Our starting design is a nanobody directed at a bacterial DnaD domain-containing protein.

The target sequence: MFFSVEFICSVGIPLSEIAITELGEFCNTFGSELIIEAVNRAIDENAPKWRYIRSILVSWEKKRVKTINDVAALDSQFEISK

The starting nanobody: EVQLVESGGGLVQAGGSLRLSCAASGFLSPNHVMTWYRQAPGKEREWVAAITGKSRTNYADSVKGRFTISRDNSKNTVYLQMNSLKPEDTAVYYCNVVDFWSATGPTTYWGQGTQVTVSS

The two are predicted to dock like this:
């Protein structure tokens, strides 16, 4: 069962069929924990929509994020490099 | 197994307030989402508001600014504070939980619903 779709929909973010296809591709790259974290960040930024979630996931893909700890490390580096 | 019990529904005049409760029996992982849905007669079930296990919230545009979802972790209970109620808020309100615990995959639970009726 594709639970990432269920999570995103349960928090009130509608997904088009195209968005579901893209999400499936990201699920091949990221585990469910990282997908959930990207969604939580979109909610925190008051941008609960697929386009914003997608931008987070694309950024993490380019930076080779593999775990939630990698995301925490990126947050720390971002603050330092400003 | 998780069971959900909604309470707090009733009849109220337009402009009034109600507070709905959804008590969960059983254990929920940190990755769960508790959601309020509503369904008016002859209409599709409508997503209203959600709160995550980490207390992040989201609202439908039609209720934003009037409804507040909150949780009391000591009671394993989620609340929906509904203010400035309108007749179009009349519906059966359902509590939903999706628990995303990875050992068995996502598990979905529904309550029986509680009726909210807003008279003009």
């Amino acid at each position: 069962m594709f639970f990432s779709v269920e999570f995103i929909c349960s928090v009130g973010i509608p997904l088009s069929e195209i968005a579901i296809t893209e999400l499936g591709e990201f699920c091949n790259t990221f585990g469910s924990e990282l997908i959930i974290e990207a969604v939580n960040r979109a909610i925190d930024e008051n941008a609960p929509k697929w386009r914003y979630i997608r931008s987070i996931l694309v950024s993490w893909e380019k930076k080779r994020v593999k775990t939630i700890n990698d995301v925490a490390a990126l947050d720390s580096q971002f603050e330092i490099s400003k | 197994e998780v069971q959900l019990v909604e309470s707090g529904g009733g009849l109220v005049q337009a402009g009034g307030s109600l507070r709905l409760s959804c008590a969960a029996s059983g254990f929920l992982s940190p990755n769960h989402v508790m959601t309020w849905y509503r369904q008016a007669p002859g209409k599709e079930r409508e997503w209203v508001a959600a709160i995550t296990g980490k207390s992040r919230t989201n609202y439908a545009d039609s209720v934003k600014g009037r409804f507040t979802i909150s949780r009391d972790n000591s009671k394993n209970t989620v609340y929906l504070q509904m203010n400035s109620l309108k007749p179009e808020d009349t519906a059966v309100y359902y509590c939903n939980v999706v628990d995303f615990w990875s050992a068995t995959g996502p598990t979905t639970y529904w309550g029986q619903g509680t009726q909210v009726t807003v008279s003009s």

Residues are numbered sequentially along each chain, with no antibody numbering scheme. Nothing here has been measured: every structure and every effect on binding is a prediction.

Let's look at how the nanobody sits. At the centre is a target helix carrying F3, E6, F7, S10 and V11. From CDR1, the binder's V33 rests against F7, S10 and V11, while T35 hydrogen-bonds to the backbone of S10. Framework residue W47 bonds to that backbone too, and lies against the target's V11 and G12.

From CDR2, A50 touches the target's V11, and N58 bonds to the V11 backbone while leaning on P48. The binder's R56 reaches another helix, meeting N40 and forming a salt bridge with D44. In CDR3, F100 covers the target's F3, E6 and F7, V98 touches E6, P106 touches F3, and T108 hydrogen-bonds to E6.

We compare each trial with the baseline, meaning the best design up to that point.

## Trial 1: T108I

We begin in CDR3 with T108I, and predicted affinity falls. The threonine hydrogen-bonds to the target's E6, and isoleucine has no hydroxyl to offer that carboxylate. Losing a polar partner is a plausible cost, but the variant's pose is too uncertain to confirm it. We keep the starting design.

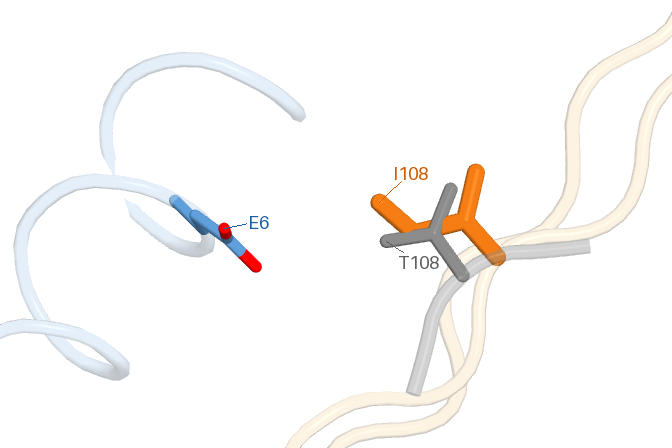
T108I beside the target's E6, with the old side chain in gray, the new one in orange and target residues in blue. In every panel, a dashed line is a polar contact in that particular model; the description keeps to bonds found in a majority of the models.

## Trial 2: T35L and T52S

Next come T35L in CDR1 and T52S in CDR2, which together are predicted to diminish binding. T35 bonds to the backbone of the target's S10, something a leucine side chain cannot do, whereas T52 only grazes V11 and N40. You might suspect the leucine, but with two replacements and no reliable pose, we cannot assign the loss. Neither is kept.

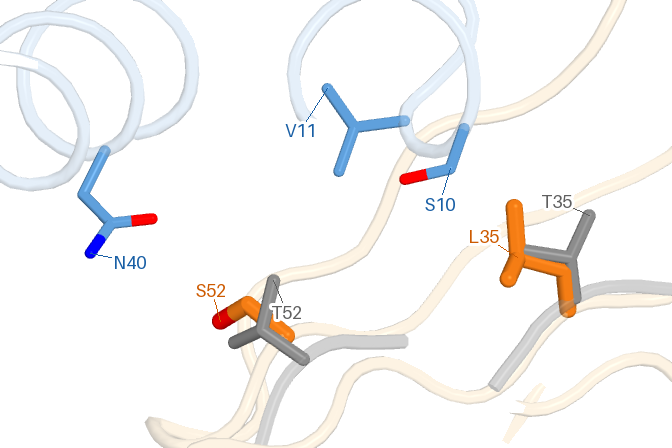
T35L and T52S, with the variant laid onto the earlier pose, near the target's S10, V11 and N40.

## Trial 3: A103S

With A103S in CDR3, predicted affinity is essentially unchanged. The alanine has no consistent contact with the target, so an added hydroxyl may simply have nothing to reach. The variant's placement is uncertain, and the baseline stays.

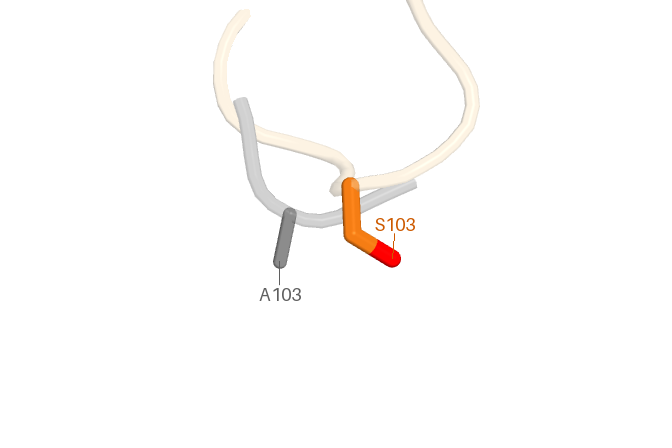
A103S, with the variant laid onto the earlier pose and no target residue near enough to draw.

## Trial 4: A50W

Now take A50W in CDR2: predicted affinity is lower. Alanine sets just a methyl group against the target's V11, in the middle of the interface. A tryptophan ring probably needs more room than this spot offers, although we have no dependable pose to show a clash. Alanine stays.

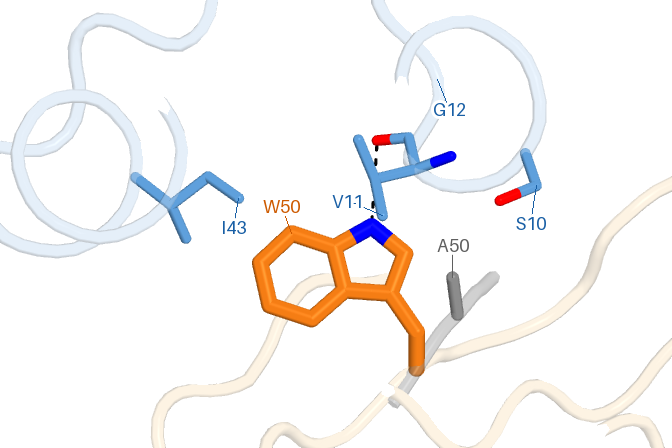
A50W among the target's S10, V11, G12 and I43.

## Trial 5: R56T

R56T, also in CDR2, leaves predicted affinity about level. Arginine lies against the target's N40 and D44 and makes the salt bridge to D44. Threonine gives those up and touches I43 instead. Perhaps that hydrophobic contact compensates, or perhaps the salt bridge is worth little, as is common near solvent. With no gain, we retain arginine.

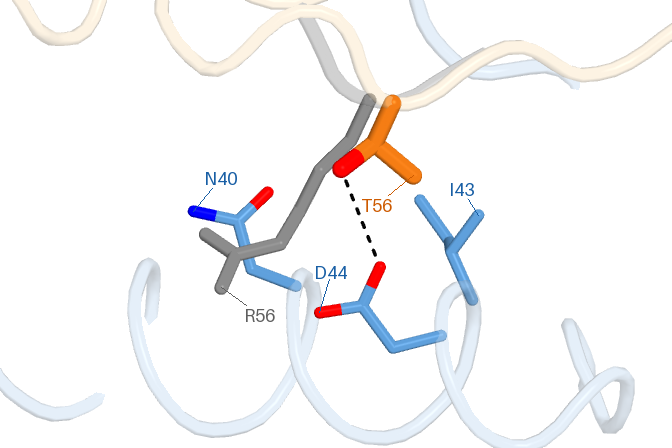
R56T near the target's N40, I43 and D44.

## Trial 6: R56H

At the same position, R56H is predicted to diminish binding. Histidine is shorter than arginine and mostly uncharged, so it is a poor substitute opposite the target's D44. Yet threonine manages without the charge, so the rigid ring is a likelier culprit. That remains an inference, since the pose is unresolved, and the baseline stands.

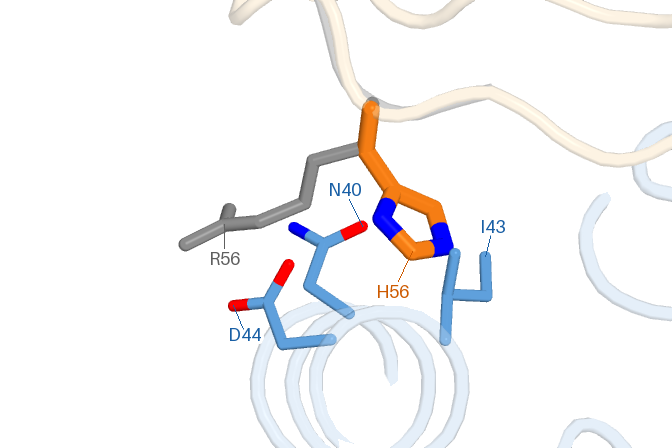
R56H, with the variant laid onto the earlier pose, facing the target's N40, I43 and D44.

## Trial 7: H32F and P106K

Pair H32F in CDR1 with P106K in CDR3, and predicted affinity holds roughly steady. H32 has no lasting contact with the target, while P106 touches F3. Without a trustworthy pose, we cannot say whether each replacement is harmless or the two cancel out. We carry neither forward.

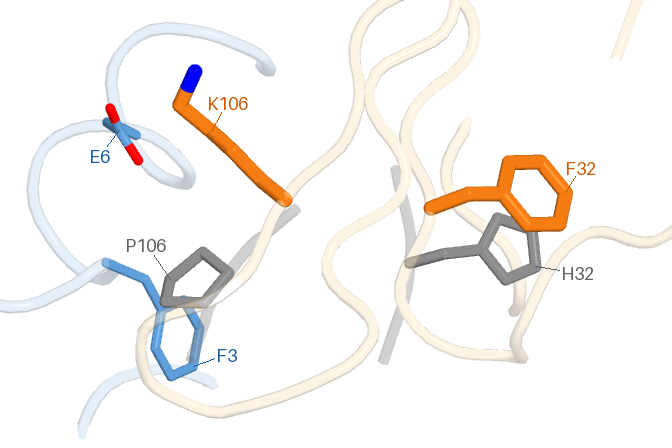
H32F and P106K, shown with the target's F3 and E6.

## Trial 8: N31V and K54G

For N31V in CDR1 together with K54G in CDR2, predicted affinity rises. Asparagine brushes the target's F7 and I36, and valine brushes only I36. Position 54 makes no consistent contact before or after, so the contacts do not explain the gain. Valine may suit its hydrophobic neighbours, or glycine may ease the turn of CDR2, but we cannot credit either alone. Both enter the new baseline.

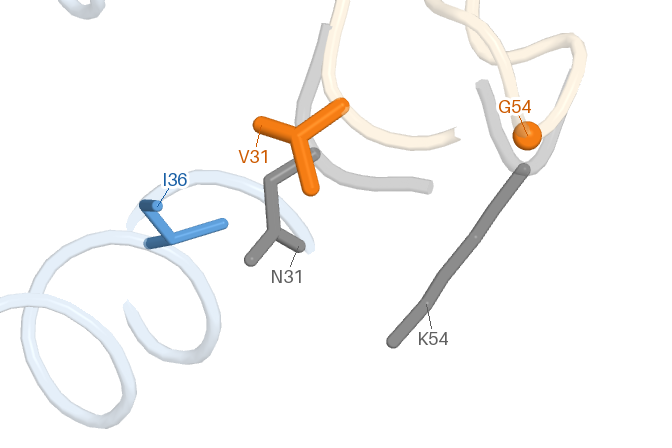
N31V and K54G, shown with the target's I36.

## Trial 9: V33L

We return to CDR1 for V33L, and predicted affinity falls sharply. Valine nestles against the target's F7, S10 and V11. Leucine is also hydrophobic, but it is longer by one carbon and branches farther out. The variant cannot be placed with confidence, but such a large loss suggests a snug site where shape matters. We keep valine.

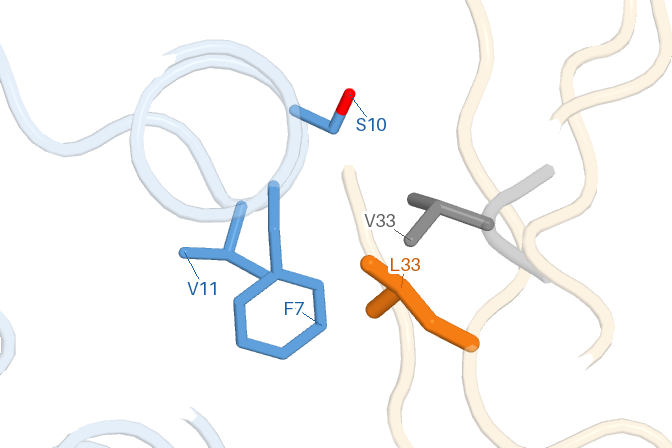
V33L against the target's F7, S10 and V11.

## Trial 10: T52L

T52L in CDR2 makes little difference to predicted affinity. Threonine only skims the target's F7 and V11, whereas leucine makes firm contact with F7. Meanwhile, the binder's F100 loses its contact with E6. The two effects may offset each other, so a new hydrophobic contact need not be a net gain. The baseline is unchanged.

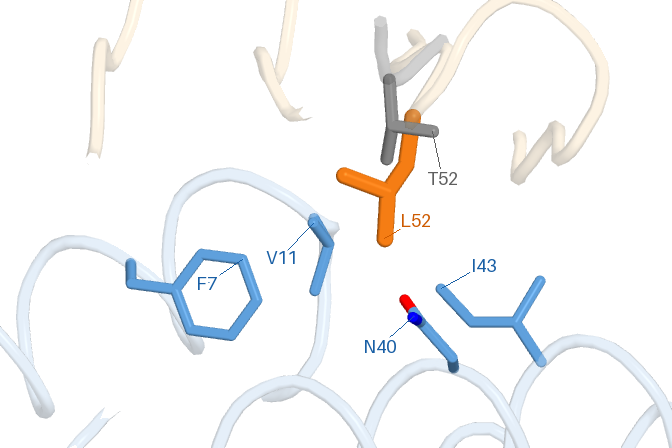
T52L near the target's F7, V11, N40 and I43.

## Trial 11: R56W

With R56W in CDR2, predicted affinity is far lower. In this baseline, arginine runs along the target's N40, I43 and D44, keeping its salt bridge. No reliable pose emerges for tryptophan, but compare the three replacements here: threonine is tolerated, histidine costs something, and tryptophan costs a great deal. This helix face seems to accept a small or flexible side chain more readily than a ring. Arginine remains.

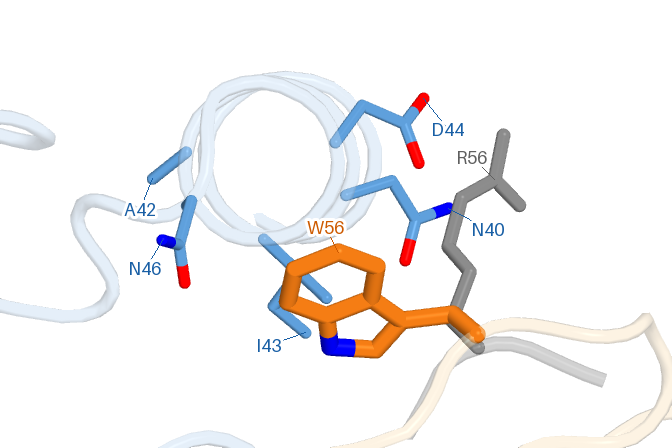
R56W, with the variant laid onto the earlier pose, beside the target's N40, I43, D44 and N46.

## Trial 12: M34F

The replacement M34F in CDR1 is predicted to boost binding. Neither side chain has a steady contact with the target, so the contacts offer no explanation. This position usually points into a nanobody's core, and phenylalanine might brace the neighbouring V33 and T35 from behind, though that is conjecture. F34 joins the baseline.

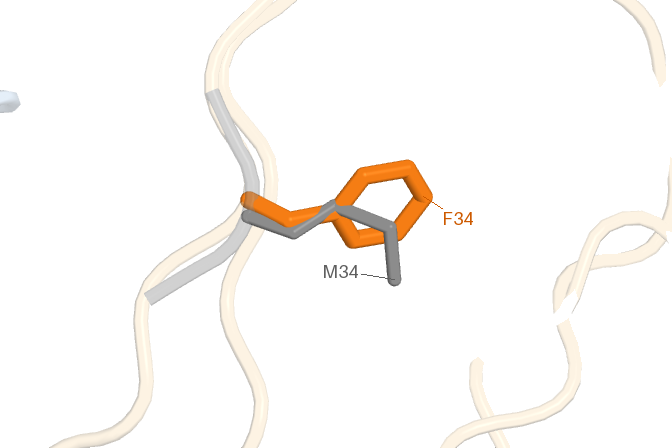
M34F, with no target residue close enough to be drawn.

## Trial 13: P106V

Over in CDR3 we have P106V, and predicted affinity is higher. In the current baseline, proline makes only glancing contact with the target's F2, F3 and E6. Valine settles against both F2 and F3, and a branched hydrocarbon is a natural partner for those rings. Elsewhere, the binder's V31 now engages F7, and A50 sits firmly against V11 again. The benefit plausibly comes from closer seating across the interface, and this variant becomes the baseline.

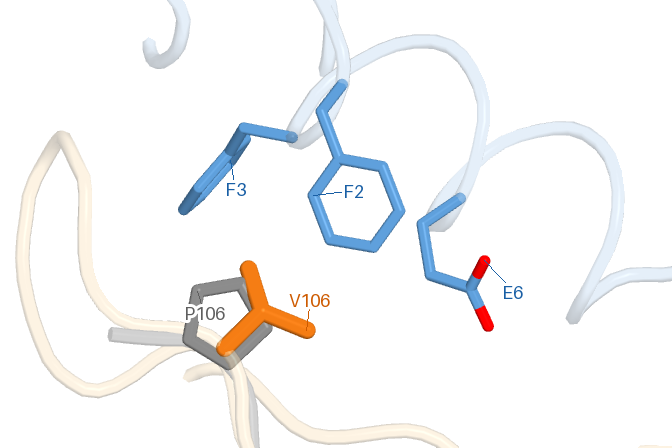
P106V alongside the target's F2, F3 and E6.

## Trial 14: V31Y

Consider V31Y in CDR1, for which predicted affinity falls steeply. Valine rests on the target's F7, but tyrosine lies against I36 instead. At the same time, the binder's V106 loses F2. The larger side chain apparently cannot occupy valine's place, and its effect seems to extend to CDR3. We stay with valine.

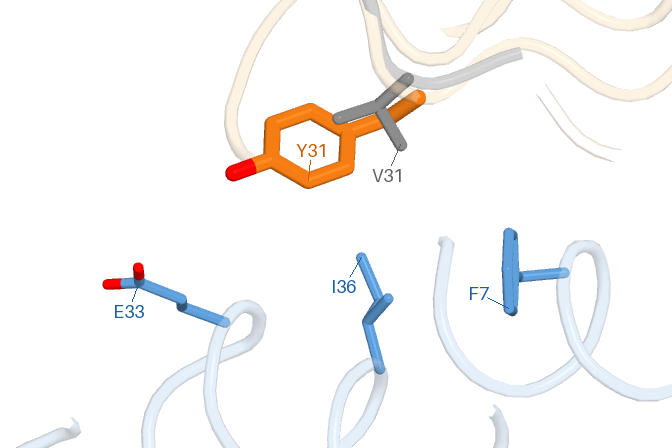
V31Y near the target's F7, E33 and I36.

## Trial 15: N58I

N58I, in CDR2, is predicted to diminish binding greatly. Asparagine hydrogen-bonds to the backbone of the target's V11 and touches P48. Isoleucine trades these for hydrophobic contacts with V11 and I43, while the binder's V31 loses F7 and A50 loses V11. A backbone hydrogen bond demands precise geometry, so this one may help hold the nanobody in register. Asparagine is retained.

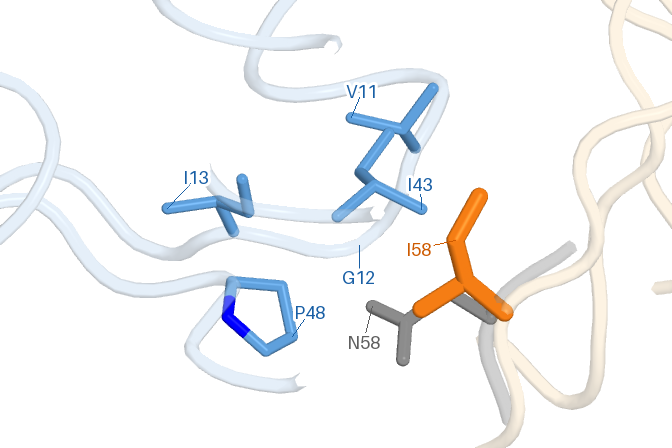
N58I among the target's V11, G12, I13, I43 and P48.

## Trial 16: A103K and T108F

When A103K and T108F are combined in CDR3, predicted affinity is much lower. A103 lightly touches the target's F3, and lysine finds no stable partner. T108 no longer has a steady contact in this baseline, so its original hydrogen bond is not at stake. Phenylalanine does reach the target's E6, but the whole pose shifts. A bulky ring beside that acidic residue may displace the binder, though the lysine could also contribute. Both are set aside.

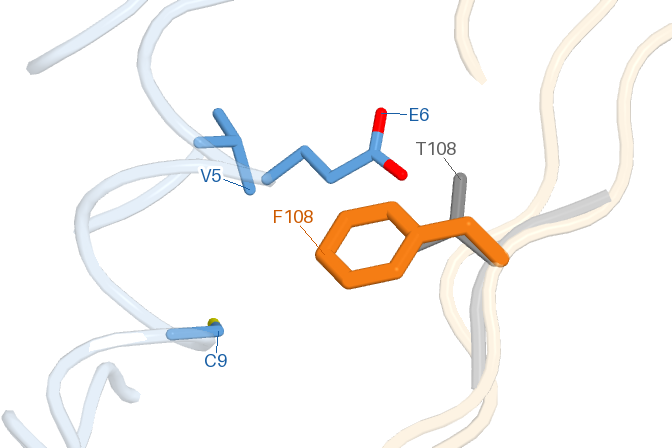
T108F, with the old binder laid onto the new pose, near the target's V5, E6 and C9.

## Trial 17: T35N and T52I

Here T35N in CDR1 accompanies T52I in CDR2, and predicted affinity falls a long way. Asparagine preserves the hydrogen bond to the backbone of the target's S10. Isoleucine presses against V11, where threonine only grazes F7 and V11. The binder's V98 and F100 also gain contact with S10.

However, the binder's W47 loses its own bond to the S10 backbone, and V106 loses F3. Those losses seem to outweigh the gains, though we cannot tell which replacement causes them. We keep both threonines.

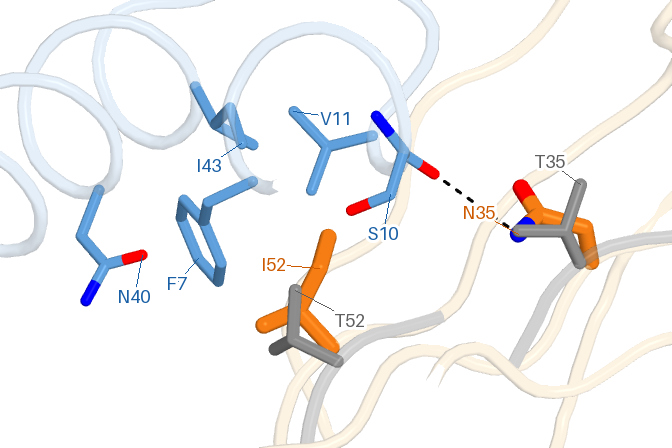
T35N and T52I near the target's F7, S10, V11, N40 and I43.

## What this target wants

The best design overall comes from trial 13 and carries N31V, M34F, K54G and P106V. Its predicted affinity is far higher than that of the start, and its interface is modelled with moderate confidence.

The final sequence: EVQLVESGGGLVQAGGSLRLSCAASGFLSPVHVFTWYRQAPGKEREWVAAITGGSRTNYADSVKGRFTISRDNSKNTVYLQMNSLKPEDTAVYYCNVVDFWSATGVTTYWGQGTQVTVSS

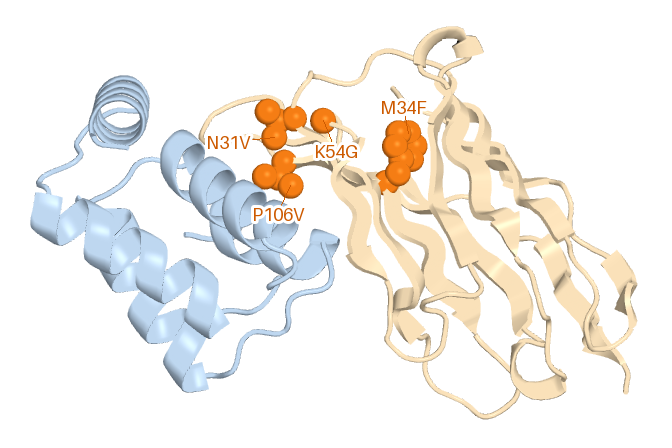
The whole final complex, with the target in pale blue, the binder in pale orange and side chains that differ from the start as orange spheres.

So what do the predictions favor? First, they favor closely fitted hydrophobic side chains over the target's F2, F3, F7 and V11. On the binder, that means valines at 31, 33 and 106 and alanine at 50, alongside F100, which no trial alters.

Second, they favor keeping the hydrogen bonds from the binder's T35, W47 and N58 to the target backbone at S10 and V11. The clearest evidence is for N58, since T35 is never replaced alone and W47 is untested. Opposite the target's D44, arginine and threonine serve about equally at binder position 56. Away from the contacts, the predictions favor F34, and G54 as part of its pairing with V31.

Finally, they argue against extra bulk at binder positions 31, 33 and 50, rings at 56, and hydrophobic substitutes for N58 or T108. Above all, they disfavor buying a new contact at the price of the fit elsewhere.